The target is an NTE family protein from Bacillota, and the sequence used may represent a single domain of it.

Target sequence: MSRPKIGLALSSGAARGLAHIGVLKVLEQEGIPVDFIAGSSMGSIIGVLYANGLNLDLCEQLAIRLKRKHWLDLTVPRRGFVIGDKVKELIGLLTHHKRLEELRIPTAVIATDLIAGERVVFTSGPIDEAVRASISIPGIFEPVRIGDRLLVDGGVIDRVPISVVREMGADFVIAVDVIPRISRVQVVNIFDVIAQTLGIMERELSNGQIRSADFVIHPDVSDISPTAFTRVEECIRRGEDEARAQVRQLKELIQNWQGESVNEFQNAE

The site is a mostly helical surface with adjoining loops, where leucines lie among polar and charged side chains. The binder is a nanobody (VHH) of 113 residues. None of the binders described here has been made or assayed, so all structures and effects on binding are predictions.

Starting design: QVQLVESGGGLVQPGRSLRLSCAASGYTDRIYVAAWYRQAPGKQRELVASIFDDGETKYADSVKGRFTISRDNGKNTVYLQMNSLKPEDTAVYYCNVGLVNYWGQGTQVTVSS

Predicted starting complex, target first:
């Protein structure tokens, strides 16, 4: 029997989303194939880097060494505090100015249309443009205008894009969720307030959606602030630890997968 | 279109030195990171050394103090100076610039008495 097509849904989470690197390192080390990827916000960054085939150990070393000056370009606030040109440039360089359709693994990037109130799913076009839109946290980053759309962070409407990888053709969906149920961090400044508020709203909107995944990896980052871009190594280690603890069970579920099943119809008679 | 060409390998006696070069033609963007990897027969490719745009370097434990990674600002060239070579360093060496998702031909380093 052929193996299932594996979809990977990477959650939003700001700095906590750096744990995705650690999870992916374990999946790669253990030979877990990934056929489709969808990501929101930080999940979109890590998703496109992985789909581009970049060495994860080197990506980790780069992430640990990135300083605020490499990605943070502040402005006089109008629609946000951060312009986002520096992070867009960095993503462009790290993805070699590719388009989404050129990635080794089909990858979707999620954003939110602020005007229409609708999910936007990028499956083609410049990677840096799609990701820049996906990471535009309301109140922190300036929104991104693309045509008639004004785009903000994908976590607003679809923080763990499980349904997207299903629609792409995944038979088995691995969700990586880095938003904790309980946050044990201090809220010190307005960025913390905004990030924590959005995290709460995103979690409440997705409570039932997580159950639609075939497997959930949920790193414990409850004591790491979503704005703590100084705790990269710890976030990545937390992702590694959780994935390593669950990978045997994951492998067994994939190995025992029996194709698209009509057993539920048969059993529900 | 980026092309990676590794050179400078060879057969050397233990304790000798080699200097590897990597030319990254067609790379026009800012290089945030460059690295050297090696792959011994039957083993997985491993990260040996990396150098970042601020000049900071990192090394695998097995080569610390013996290998030095550097780069030439004007030529898109990355170097690996390998001193005090050991038989365990025998491998095909590959470079990577800008986290490209492919590999060049590599250059063979053989350390043998």
């Amino acid at each position: 029997m052929s193996r299932p097509k594996i979809g990977l849904a990477l959650s939003s989470g700001a700095a906590r989303g750096l744990a995705h690197i650690g999870v992916l390192k374990v999946l790669e080390q253990e030979g877990i194939p990934v056929d489709f990827i969808a990501g929101s916000s930080m999940g979109s960054i890590i998703g496109v880097l992985y789909a581009n085939g970049l060495n994860l150990d080197l990506c980790e070393q780069l992430a640990i060494r990135l300083k605020r000056k490499h990605w943070l370009d502040l402005t006089v606030p109008r629609r946000g505090f951060v312009i986002g040109d520096k992070v867009k440039e960095l993503i462009g360089l790290l993805t070699h100015h590719k388009r989404l359709e050129e990635l080794r693994i089909p990858t979707a990037v999620i954003a939110t249309d602020l005007i229409a109130g609708e999910r936007v799913v990028f499956t083609s076009g410049p990677i840096d443009e799609a990701v820049r839109a996906s990471i535009s946290i309301p109140g922190i980053f300036e929104p991104v205008r693309i045509g008639d759309r004004l785009l903000v962070d994908g976590g607003v409407i679809d923080r763990v894009p499980i349904s997207v990888v299903r629609e792409m053709g995944a038979d088995f969906v691995i969700a990586v969720d880095v938003i904790p149920r309980i946050s044990r961090v201090q809220v010190v400044n307005i960025f913390d307030v905004i990030a924590q508020t959005l995290g709460i709203m995103e979690r409440e909107l997705s409570n039932g959606q997580i159950r639609s995944a075939d497997f959930v990896i949920h790193p414990d980052v409850s004591d790491i602030s979503p704005t703590a871009f100084t705790r990269v190594e710890e976030c990545i280690r937390r992702g590694e630890d959780e994935a390593r603890a669950q990978v045997r069970q994951l492998k067994e579920l994939i190995q025992n997968w029996q194709g698209e099943s009509v057993n539920e119809f048969q059993n529900a008679e | 279109q980026v092309q990676l060409v590794e050179s400078g390998g060879g057969l050397v006696q233990p304790g000798r030195s080699l200097r590897l070069s990597c030319a990254a033609s067609g790379y026009t963007d800012r290089i945030y990171v460059a690295a050297w990897y090696r792959q011994a027969p039957g083993k997985q490719r491993e990260l040996v050394a990396s150098i970042f745009d601020d000049g900071e370097t990192k090394y695998a434990d097995s080569v610390k103090g013996r290998f030095t990674i550097s780069r030439d600002n004007g030529k898109n060239t990355v170097y690996l100076q390998m001193n005090s070579l050991k038989p365990e360093d025998t491998a095909v060496y590959y470079c990577n610039v800008g986290l490209v998702n492919y590999w060049g031909q590599g250059t063979q380093v053989t350390v043998s008495s």

Numbering is sequential along each chain and follows no antibody scheme. At the outset, the binder's CDR1 lies against target Leu58, Leu90, Leu93 and His97, and CDR2 meets Gln61, Leu62 and Arg65. CDR3 touches Leu54 and Leu58 and forms backbone hydrogen bonds to His96. Each step makes one mutation in the best design so far, called the baseline, and is judged against it.

Step 1 introduces Gly98Asn in CDR3, and the model finds the variant more likely to bind. Both glycine and asparagine make a backbone hydrogen bond to target His96, so the contacts do not explain the gain. Asparagine may restrict a loop that glycine leaves flexible. Asn98 enters the baseline.

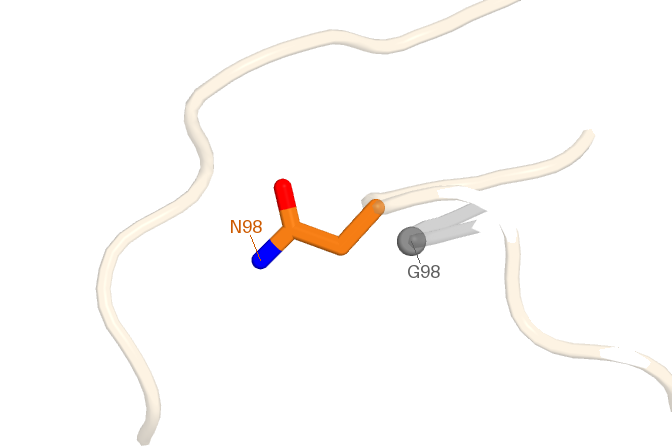
Gly98Asn, with no target residue near enough to draw; close-ups show the old side chain in gray, the new one in orange and target residues in blue. Each close-up shows one of several predicted models, with close polar atoms joined by dashes; the discussion ignores those that don't recur across predictions.

Step 2, Tyr32Phe in CDR1, raises the modelled likelihood of binding. Tyrosine rests on target Leu90 and Leu93, whereas phenylalanine lies against Leu62, Leu66, His70 and Leu90. Binder Leu99 also reaches target Leu94. Removing the hydroxyl probably lets the ring settle among the leucines without burying a polar group. Phe32 is carried forward.

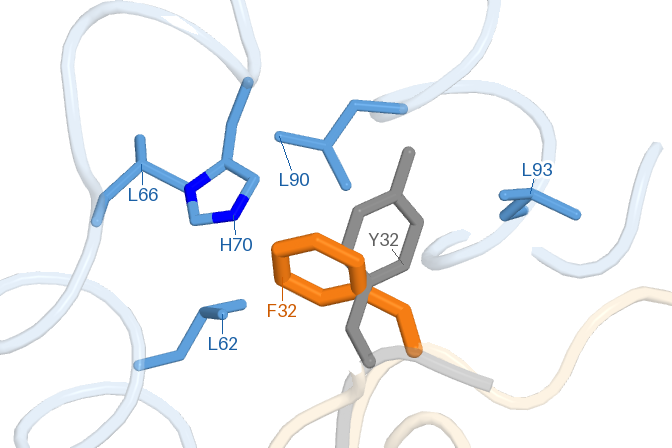
Tyr32Phe with target Leu62, Leu66, His70, Leu90 and Leu93.

Step 3 changes the next residue, Val33Trp, giving a design that is more likely to bind, by the model. Valine touches target Leu58, while the larger indole covers Gln61 and Leu62. Binder Phe52 gains contact with target Leu66 and His70, and binder Asp54 forms a salt bridge with Lys69. In exchange, binder Phe32 leaves Leu62, Ala35 leaves Leu58, and Tyr37 loses its hydrogen bond to Asn55. The bulkier residue appears to reseat the binder, with CDR2 more fully engaged. Trp33 is kept.

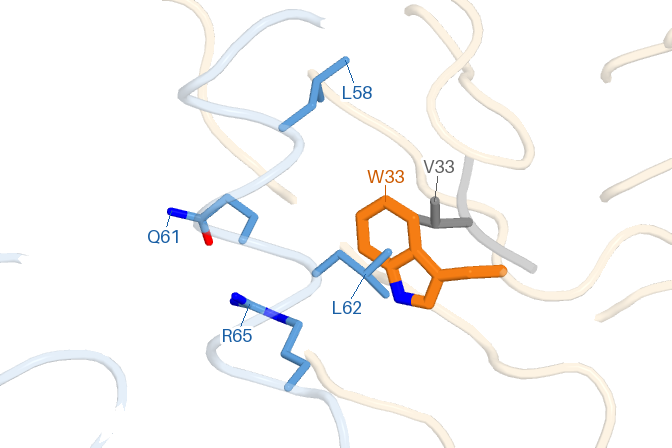
Val33Trp with target Leu58, Gln61, Leu62 and Arg65.

In step 4, Val100Ile in CDR3 leaves the predicted likelihood of binding about the same. Valine sits against target His96, and isoleucine only grazes it. The extra carbon seems to find no useful surface, and the baseline keeps Val100.

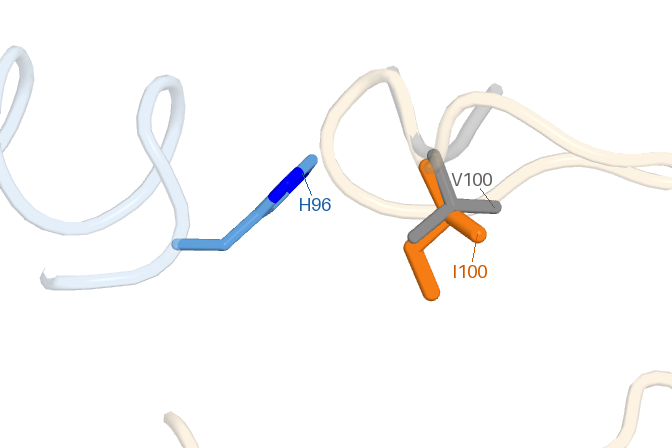
Val100Ile beside target His96.

Step 5 restores the original CDR1 residue with Phe32Tyr, and the variant is far less likely to bind, by the model. Tyrosine forms a hydrogen bond to the backbone of target His70 and touches His70, Leu90 and Leu93, but gives up Leu66. Binder Asn98 also loses its backbone hydrogen bond to His96. As in step 2, the ring fares better without a hydroxyl, perhaps because accommodating that group shifts the packing by more than the new bond repays. Phe32 stays.

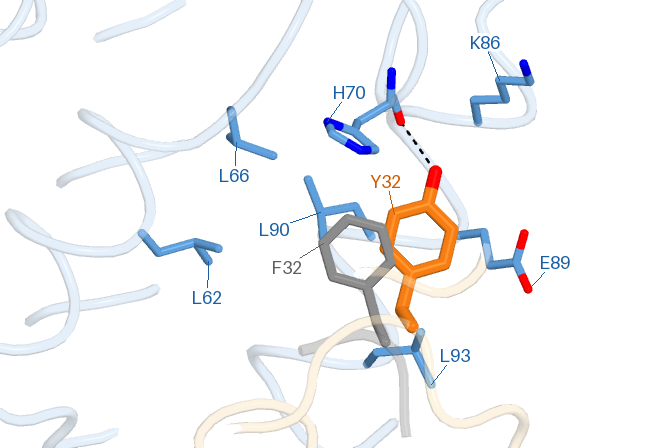
Phe32Tyr with target Leu62, Leu66, His70, Lys86, Glu89, Leu90 and Leu93.

With Phe32Leu, in step 6, the model rates binding as less likely. Of the three target residues under the phenyl ring, Leu66, His70 and Leu90, leucine retains only Leu90. Nonpolar character alone is apparently not enough, and the reach of the flat ring seems to matter. The mutation is dropped.

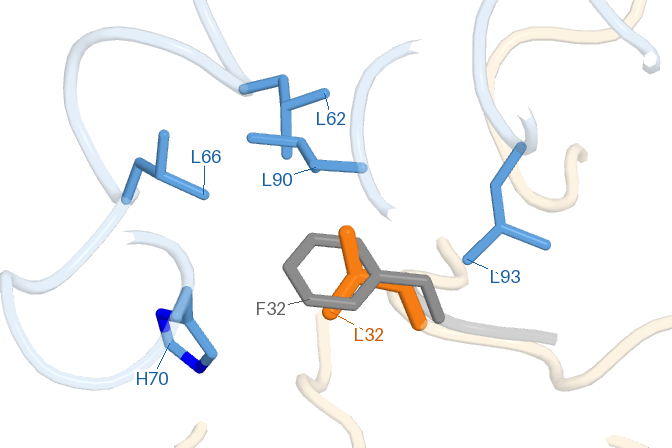
Phe32Leu with target Leu62, Leu66, His70, Leu90 and Leu93.

Step 7 tests Tyr27Leu in CDR1, which the model finds about as likely to bind as the baseline. Tyrosine only brushes target Leu93 and His96, and leucine has no consistent partner. Elsewhere, binder Phe32 picks up Leu93 and binder Asn101 picks up Gly53, without a net benefit. Position 27 appears peripheral, and Tyr27 remains.

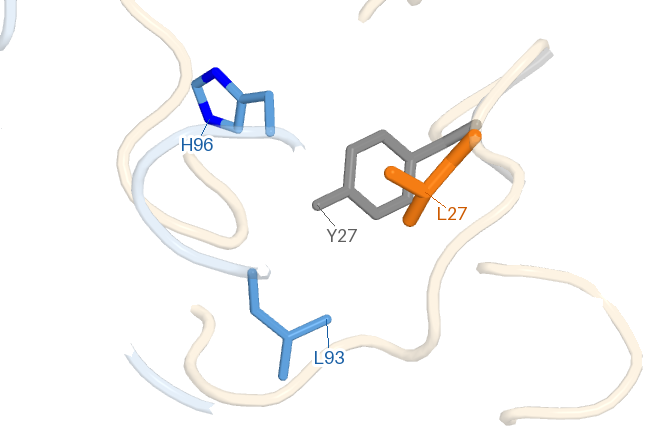
Tyr27Leu near target Leu93 and His96.

Step 8 places Phe52Tyr in CDR2, and binding becomes far less likely in the model. Tyrosine keeps the ring's contacts with target Leu62, Arg65, Leu66 and His70 and adds hydrogen bonds to the backbone of Leu62 and Leu66. The contacts alone would not suggest a loss. One possibility is that the hydroxyl sheds its water to enter a tight space, at a cost those bonds do not recover. Phe52 is retained.

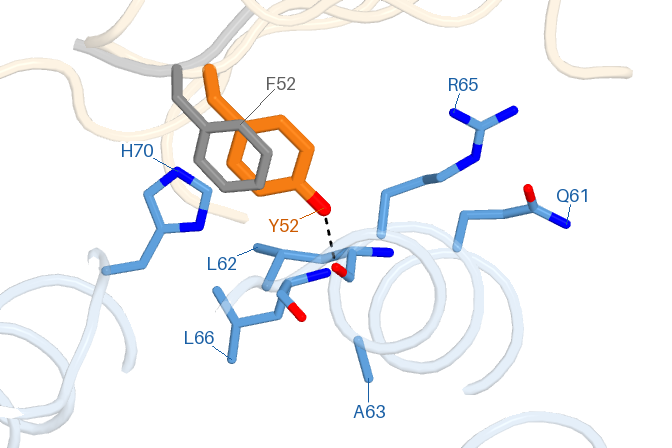
Phe52Tyr with target Gln61, Leu62, Ala63, Arg65, Leu66 and His70.

In step 9, Phe32Val yields a design that is less likely to bind, by the model. Valine touches target Leu90 and Leu93 but not Leu66 or His70, and binder Phe52 loses contact with Leu62. Like leucine, this smaller side chain probably leaves part of the ring's space unfilled. The baseline is unchanged.

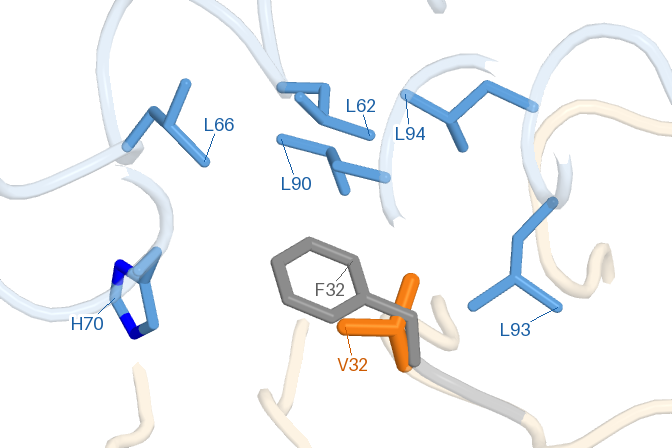
Phe32Val with target Leu62, Leu66, His70, Leu90, Leu93 and Leu94.

Step 10, Asp29Tyr in CDR1, makes little difference to the predicted chance of binding. Aspartate lies against target Leu93 and forms a hydrogen bond to His97, whereas tyrosine simply rests on His97. Either the ring contact compensates or the hydrogen bond contributes little. Asp29 stays.

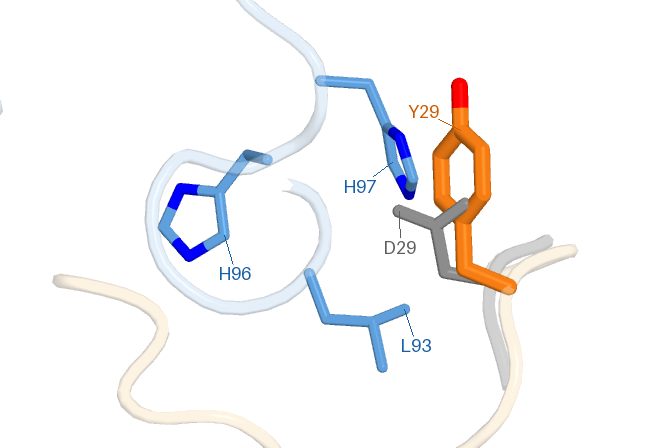
Asp29Tyr with target Leu93, His96 and His97.

Step 11 makes Leu99Met in CDR3, and the model considers this variant less likely to bind. Leucine sits in a hydrophobic pocket formed by target Leu54, Leu58, Cys59, Leu62 and Leu94. Methionine keeps all of these and extends to Leu49, so lost contact is not the explanation. The branched leucine may match the pocket's shape better, and the more flexible methionine may pay more to be held still. Leu99 is kept.

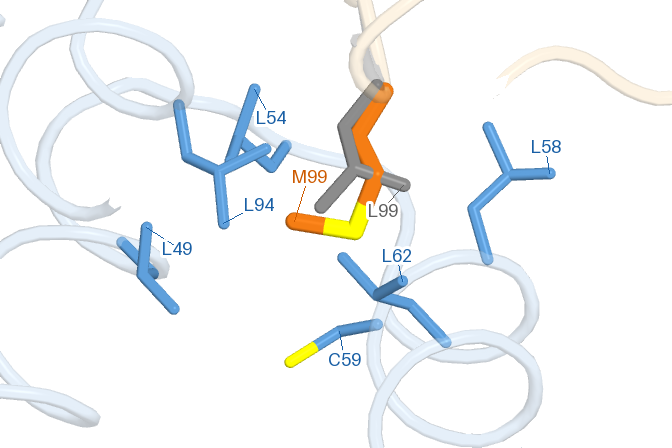
Leu99Met among target Leu49, Leu54, Leu58, Cys59, Leu62 and Leu94.

Step 12 reverses a CDR1 charge with Arg30Asp, making the design far less likely to bind, by the model. Arginine forms a salt bridge with target Glu89 and lies along Leu93. The variant cannot be placed reliably on the target, so its contacts are unknown. A short acidic side chain would be expected to repel Glu89 and cover less of Leu93, though these effects cannot be separated here. Arg30 remains.

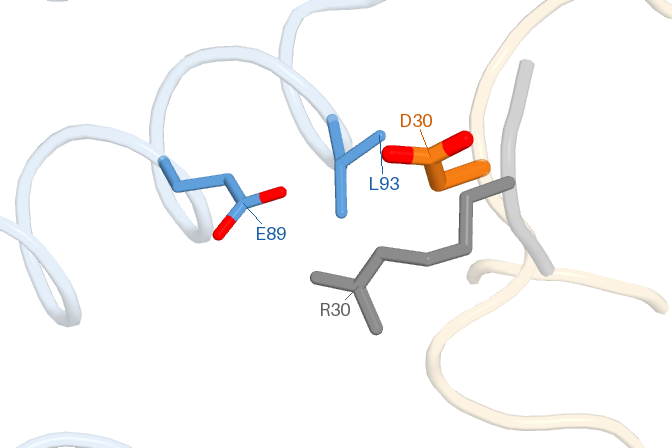
Arg30Asp near target Glu89 and Leu93, with the variant superimposed on the earlier design's pose.

In step 13, Glu56Asp in CDR2 is about as likely to bind as the baseline, according to the model. Both acids form salt bridges with target Lys67 and Lys69, and only glutamate's packing against Lys67 is lost. The flexible lysines can presumably adjust to either length. Glu56 stays in place.

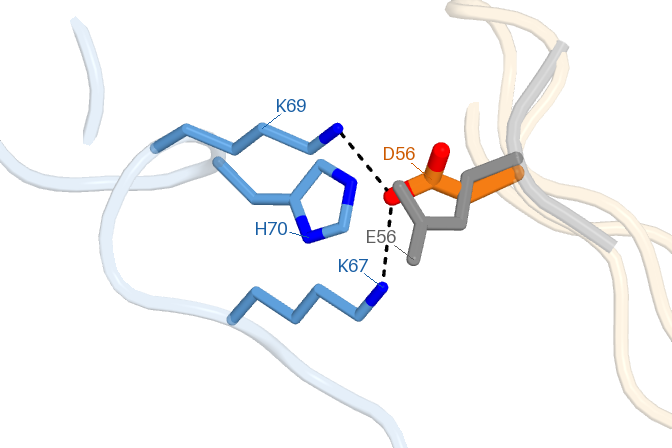
Glu56Asp with target Lys67, Lys69 and His70.

Step 14 introduces Lys58Tyr in CDR2, and the model judges binding more likely. Lysine lies against target Arg65, bringing like charges together. Tyrosine keeps the contact, removes that charge and adds a hydrogen bond to the arginine, any of which may help. Binder Trp33 also gains target Leu58, and framework Tyr37 forms a hydrogen bond to target Asp57, while binder Phe52 leaves Leu62. Tyr58 joins the baseline.

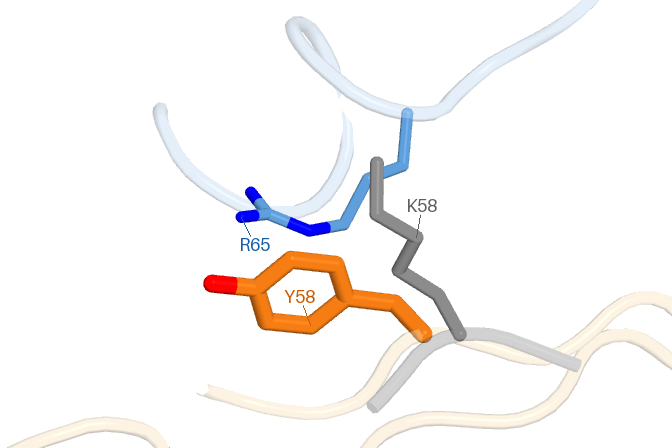
Lys58Tyr beside target Arg65.

Step 15, Asp29Glu, leaves the modelled likelihood of binding essentially unchanged. Glutamate preserves the hydrogen bond and packing with target His97 but no longer touches Leu93. Together with step 10, this suggests a tolerant position. Asp29 is retained.

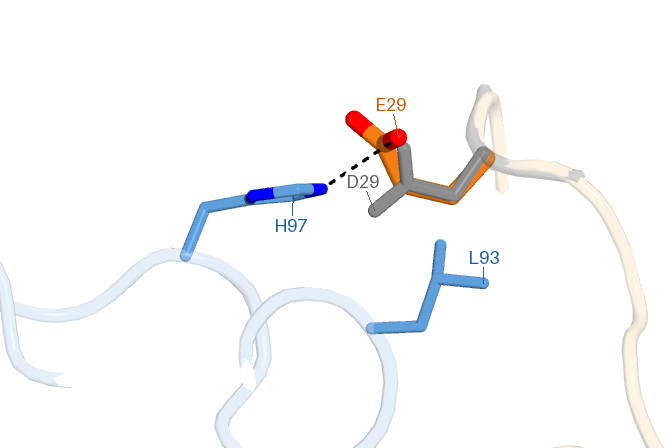
Asp29Glu with target Leu93 and His97.

In step 16, Phe32Gln produces a variant far less likely to bind, by the model. Glutamine touches only target Leu93, abandoning Leu66, His70 and Leu90. Binder Trp33 loses target Leu58 and Gln61, and Tyr37 loses its bond to Asp57. New contacts from binder Phe52 to Leu62 and from Glu56 to His70 do not compensate. A polar amide probably suits this leucine-rich patch poorly, and the disturbance seems to spread across the interface. Phe32 is kept.

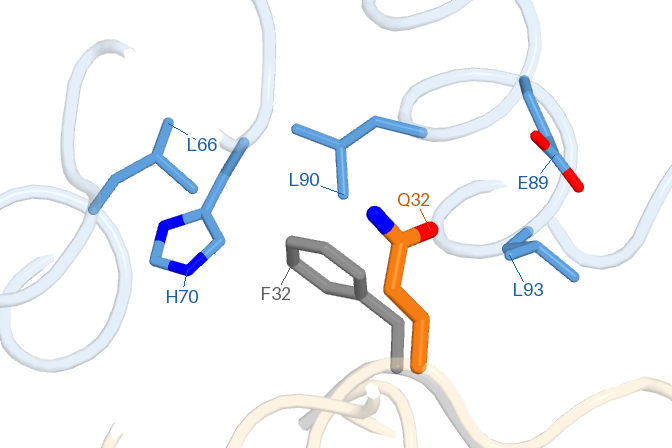
Phe32Gln with target Leu66, His70, Glu89, Leu90 and Leu93.

The best design overall is the baseline set in step 14, carrying Tyr32Phe, Val33Trp, Lys58Tyr and Gly98Asn. By the model, it is far more likely to bind than the starting design, and its interface is predicted with confidence.

Final design: QVQLVESGGGLVQPGRSLRLSCAASGYTDRIFWAAWYRQAPGKQRELVASIFDDGETYYADSVKGRFTISRDNGKNTVYLQMNSLKPEDTAVYYCNVNLVNYWGQGTQVTVSS

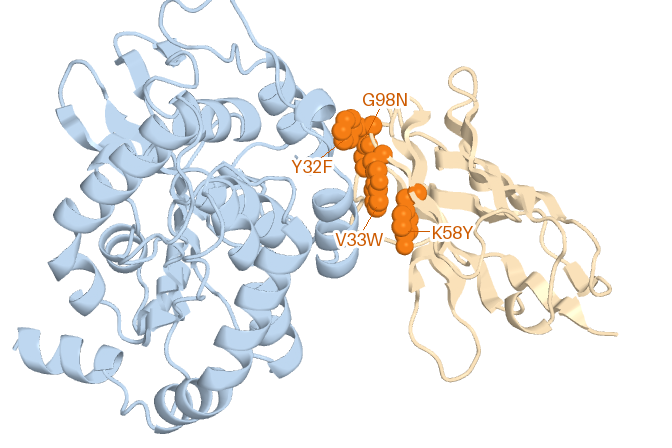
The whole final complex, with the target in pale blue, the binder in pale orange and the side chains that differ from the start as orange spheres.

For this target, the predictions favor a core of well-fitted hydrophobic side chains. On the binder, these are phenylalanine at 32 against target Leu66, His70 and Leu90; tryptophan at 33 over Leu58, Gln61 and Leu62; phenylalanine at 52 against Arg65, Leu66 and His70; and leucine at 99 in the pocket lined by Leu54, Cys59 and Leu94. Around that core, they favor arginine at 30 opposite target Glu89 and tyrosine rather than lysine at 58 beside Arg65. Either acid serves at 56 near target Lys67 and Lys69, with binder Asp54 also pairing with Lys69. Asparagine is preferred to glycine at 98, while positions 27, 29 and 100 tolerate the replacements tried.

The predictions argue against a ring hydroxyl at 32 or 52, a smaller or polar side chain at 32, methionine at 99 and aspartate at 30. Within the core, shape and nonpolar fit appear to count for more than an added hydrogen bond or a longer reach.